# Fitting an antibody to a peptidylprolyl isomerase

This site on a fungal peptidylprolyl isomerase mixes oily side chains, exposed backbone and charges of both signs. A binder must cover the oily parts without stripping water from polar groups it cannot partner.

Target: MRFTSLLCGVIGATVVFAKLNPEDLLDVGEVGIEITKQIPIDECKIKASNGDTVVVHYTGKLEESDEVFDSSYEREKPLTFQLGVGQVIRGWDLGLLGMCVGEERTLTIPSGYGYGTRGIPGLIPGDATLVFDVKLINAVNKN

Starting antibody Fv: VH: EVQLVESGGGLVQPGGSLRLSCAASGFFFNLSYTHWVRQAPGKGLEWVASILPSLGDIYYADSVKGRFTISADTSKNTAYLQMNSLRAEDTAVYYCAREAGGGILRYWGQGTLVTVSS VL: DIQMTQSPSSLSASVGDRVTITCRASQSIRNYLAWYQQKPGKAPKLLIYSVPVLHSGVPSRFSGSRSGTDFTLTISSLQPEDFATYYCQQSYSNSLTFGQGTKVEIK

The structures and binding effects described here come from computation, not experiment. Antibody residues are labelled heavy or light and numbered sequentially along each chain; unlabelled residues are the target's. Each mutant is built on and compared with the template, the best design so far.

## Mutant 1

Heavy L31 nestles against F69, D70, I120 and L123. What does heavy L31E do?

Result: It ranks far worse, with no reliable binding arrangement predicted. A carboxylate probably suits neither the oily patch nor nearby D70.

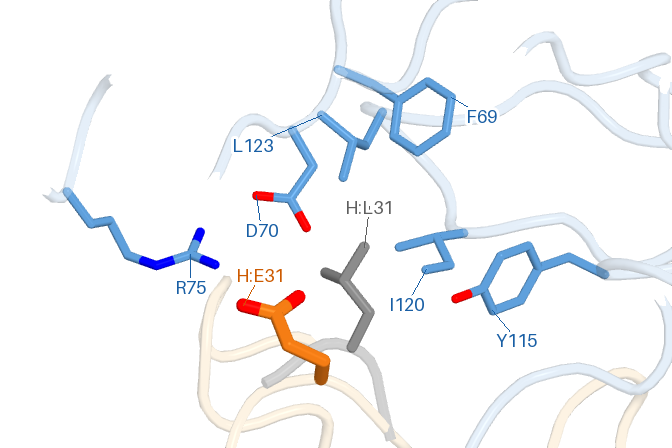
Heavy L31E overlaid on the template's pose near F69, D70, I120 and L123, with the old side chain gray, the new orange and target residues blue. The close-ups each come from a single predicted structure, whose polar contacts are dashed; the description keeps to bonds found in a majority of the models.

## Mutant 2

Heavy G102 grazes G114, Y115 and R118, and light Y49 grazes R90. Light Y32 hydrogen-bonds to D27, and both it and light Y92 contact T117. How does heavy G102S + light Y32I + Y49D + Y92W fare?

Result: The combination is expected to hurt badly, and its placement is uncertain. Isoleucine cannot keep the D27 bond, but any of these mutations could be responsible.

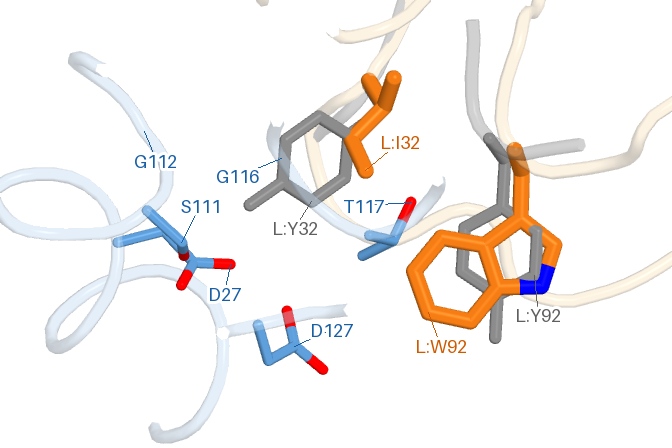
Light Y32I + Y92W overlaid on the template's pose near D27, G116 and T117.

## Mutant 3

Heavy G101 skims G114 and Y115. What happens with heavy G101D?

Result: The mutant ranks far worse and has no dependable docking. There may be little room for a side chain, especially a charged one.

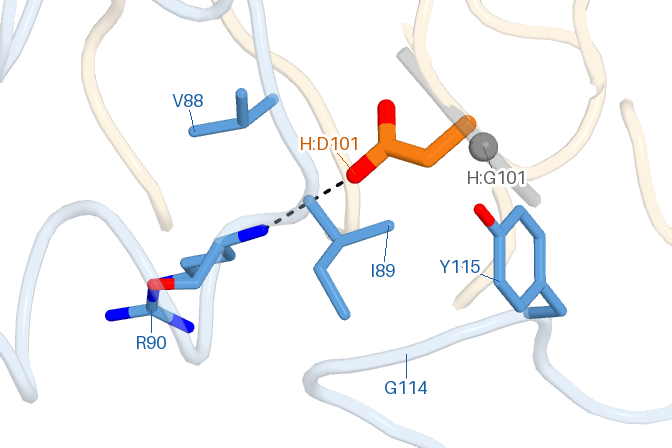
Heavy G101D near I89, G114 and Y115.

## Mutant 4

Heavy D57 brushes P121, while heavy A100 rests on Q87 and V88. What about heavy D57I + A100P?

Result: The pair is expected to help and joins the template. Heavy I57 lies against P121, and heavy P100 against G86 and V88. Oily contact and a stiffer loop could both contribute.

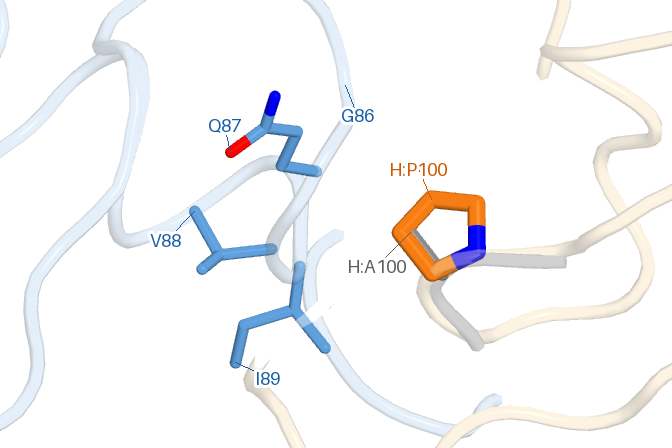
Heavy A100P beside G86, Q87 and V88.

## Mutant 5

Heavy F29 touches L79, heavy Y107 hydrogen-bonds to the V85 backbone, and light Y49 now hydrogen-bonds to R90. How does heavy F29L + Y107R + light Y49F compare?

Result: A much weaker binder is expected, with no trustworthy pose. Removing both tyrosine hydroxyls may matter, though the mutations cannot be separated.

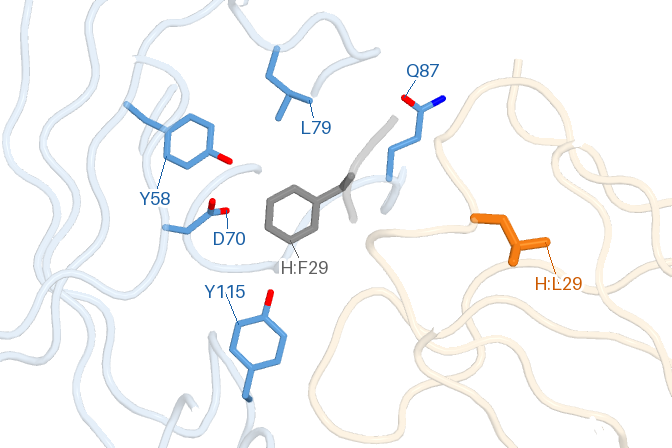
Heavy F29L overlaid on the template's pose near Y58, L79 and Q87.

## Mutant 6

Heavy Y33 grazes R118, G119 and P121; heavy Y107 lies along V85, G86 and Q87. What follows from heavy Y33D + Y107F?

Result: It ranks far worse, and the complex is poorly defined. Phenylalanine cannot supply tyrosine's hydrogen bond to V85, but the aspartate may be equally responsible.

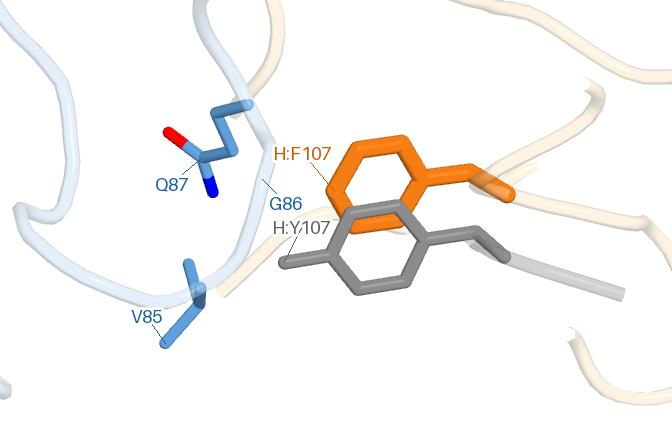
Heavy Y107F beside V85, G86 and Q87.

## Mutant 7

Heavy N30 skims D70 and R75, heavy Y33 skims R118, and light N94 leans on R118. What does heavy N30V + Y33R + light N94Y do?

Result: This set is expected to hurt. Light Y94 bonds to the R118 backbone and reaches P121, but light Y92 loses its backbone bond to T117. Heavy R33 also puts positive charge near R118, a plausible penalty.

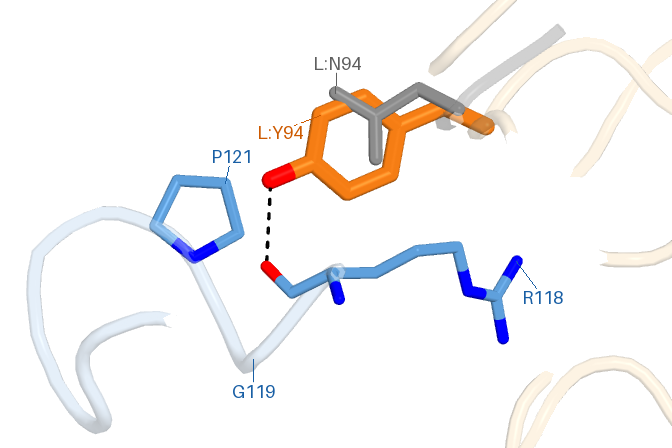
Light N94Y near R118, G119 and P121.

## Mutant 8

Light S93 has only marginal contact with R118. How does light S93W fare?

Result: It ranks worse. The tryptophan remains peripheral, and light R66 gains a salt bridge to E23, so the contacts do not explain the decline.

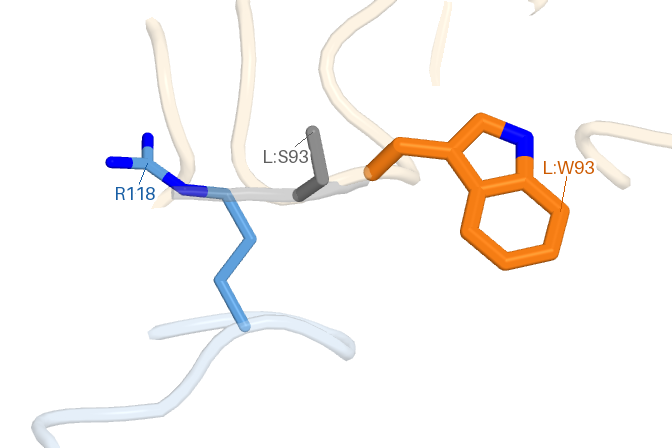
Light S93W near R118.

## Mutant 9

Heavy L31 occupies the F69 patch, heavy Y33 brushes R118, and light Y49 bonds to R90. What about heavy L31P + Y33I + light Y49Q?

Result: The mutant is expected to be a far weaker binder, and no convincing pose emerges. Proline may fill the patch poorly, although the other mutations share suspicion.

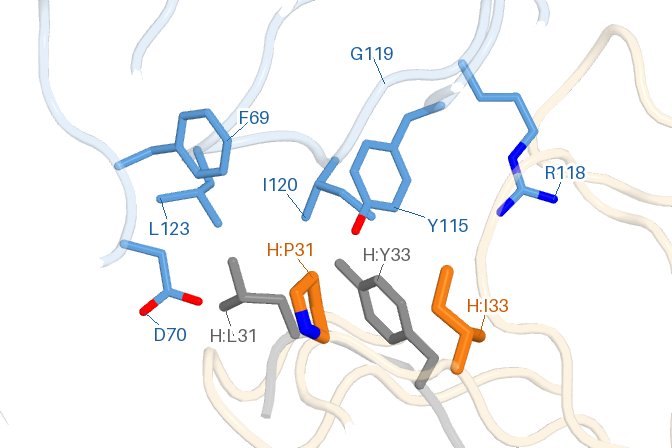
Heavy L31P + Y33I near F69, R118, I120 and L123.

## Mutant 10

Light N94 rests against R118. What does lengthening it with light N94Q do?

Result: This mutation is expected to help and is carried forward. Glutamine hydrogen-bonds to both the backbone and side chain of R118, probably thanks to its extra reach. Light S93 also gains a backbone bond to R118.

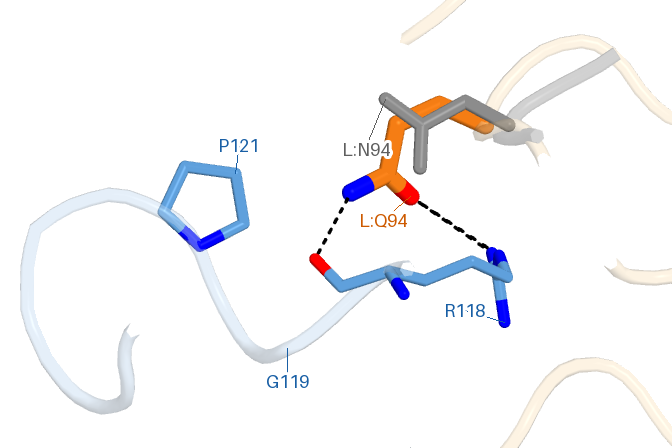
Light N94Q beside R118, G119 and P121.

## Mutant 11

Heavy N30 is on the fringe of D70 and R75, and heavy Y33 on that of R118 and P121. How does heavy N30R + Y33W compare?

Result: It ranks better and becomes the template. Heavy R30 forms a salt bridge with D70, the likeliest benefit despite nearby R75. Heavy W33 only grazes R118, and its share is unknown.

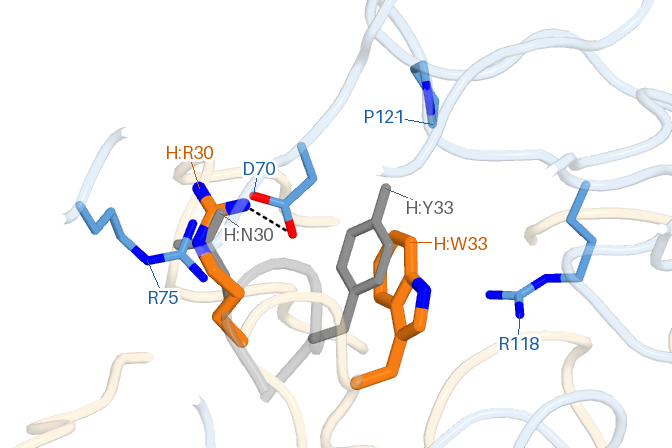
Heavy N30R + Y33W near D70, R75 and R118.

## Mutant 12

Heavy W33 brushes R118, heavy G101 and G102 skim G114 and Y115, and light Q94 bonds to R118. What happens with heavy W33Y + G101N + G102R + light Q94L?

Result: The ranking is far worse, and the antibody shifts. Heavy N101 meets I89 and heavy R102 bonds to the G112 backbone, but light L94 makes no hydrogen bonds to R118, and heavy I57 leaves P121. New bulk may displace established contacts.

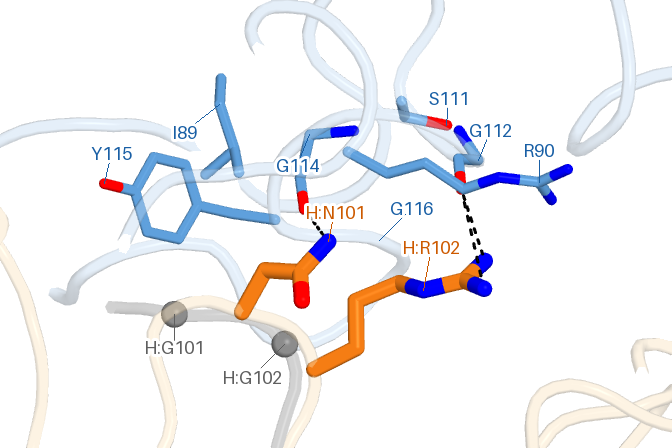
Heavy G101N + G102R near I89, G112 and Y115, with the template overlaid on the new pose.

## Mutant 13

Heavy G102 grazes G114, Y115 and R118. Light N31 has no lasting contact, and light S93 bonds to R118 through backbone. What does heavy G102P + light N31I + S93N do?

Result: A stronger binder is expected, so all these mutations stay. Light I31 rests on D27, light N93 keeps the backbone bond, and heavy G101 gains one to R118. Proline makes little contact and may instead shape the loop.

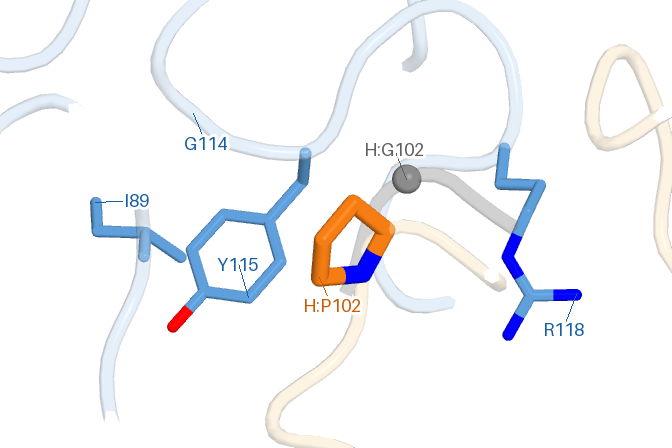
Heavy G102P near I89, G114, Y115 and R118.

## Mutant 14

Heavy F28 brushes L79, and light L96 brushes R118. How does heavy F28L + light L96G fare?

Result: It ranks worse. Neither replacement keeps a consistent target contact. The larger originals may support their loops as well as the interface's edges.

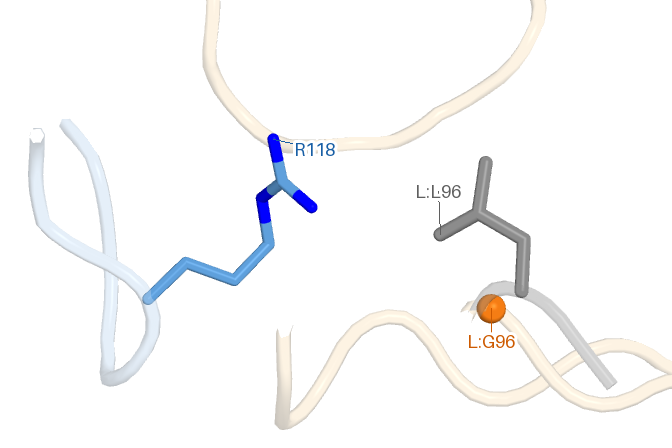
Light L96G near R118.

## Mutant 15

Heavy G103 skims R118, while light Y32 bonds to D27 and covers G112, G116 and T117. What about heavy G103E + light Y32N?

Result: The pair is expected to hurt greatly. Heavy E103 forms no salt bridge, light N32 merely grazes T117, and heavy G101 loses its R118 bond. Losing the tyrosine's ring and hydroxyl is a likely cause, though not isolated.

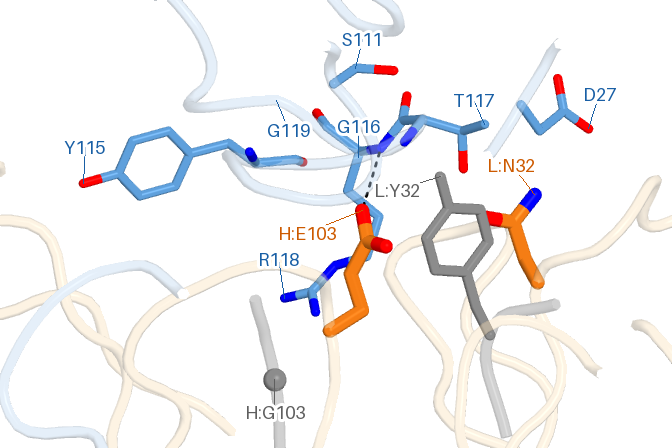
Heavy G103E + light Y32N near D27, T117 and R118.

## Mutant 16

Heavy F29 touches L79 and heavy R106 grazes V85, while heavy I58 and I104 have no persistent target contacts. What does heavy F29A + I58T + I104T + R106F do?

Result: It ranks better and is kept. Heavy F106 lies on G86, heavy A29 brushes Q87, and the threonines stay clear of the target. Heavy L31 gains Y115 and heavy L52 regains I120, suggesting a closer fit that no single mutation can claim.

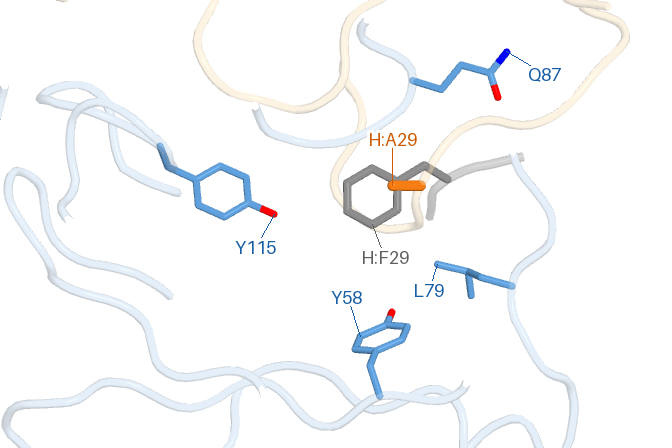
Heavy F29A near Y58, L79 and Q87.

## The overall best design

Mutant 16 ranks far better than the start, and its interface is predicted with confidence.

Final sequence: VH: EVQLVESGGGLVQPGGSLRLSCAASGFFARLSWTHWVRQAPGKGLEWVASILPSLGITYYADSVKGRFTISADTSKNTAYLQMNSLRAEDTAVYYCAREPGPGTLFYWGQGTLVTVSS VL: DIQMTQSPSSLSASVGDRVTITCRASQSIRIYLAWYQQKPGKAPKLLIYSVPVLHSGVPSRFSGSRSGTDFTLTISSLQPEDFATYYCQQSYNQSLTFGQGTKVEIK

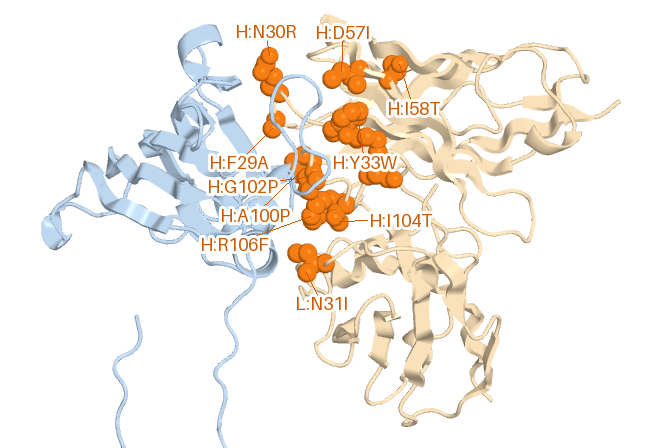
The final complex, with the target pale blue, the antibody pale orange and side chains changed from the start as orange spheres.

## What this target wants

The predictions favor hydrophobic side chains on the oily patches: heavy L31, L52 and L55 across F69, I120 and L123, heavy I57 on P121, and heavy F27 on L79 and F81. Heavy P100 and F106 cover G86.

They also favor well-placed polar partners. R118 takes a salt bridge from heavy E99 and hydrogen bonds from light Q94 and the heavy G101 backbone. Heavy R30 pairs with D70, and light R30 with D27 and D127. Tyrosines combine packing with hydrogen bonding: light Y32 at D27 and heavy Y107 at V85.

The predictions argue against acids at heavy 31 and 101, and against tryptophan at light 93. More tentatively, since those mutations come in groups, avoid positive charge beside R118, long side chains at heavy 102, and replacing the tyrosines at light 32, light 49 or heavy 107.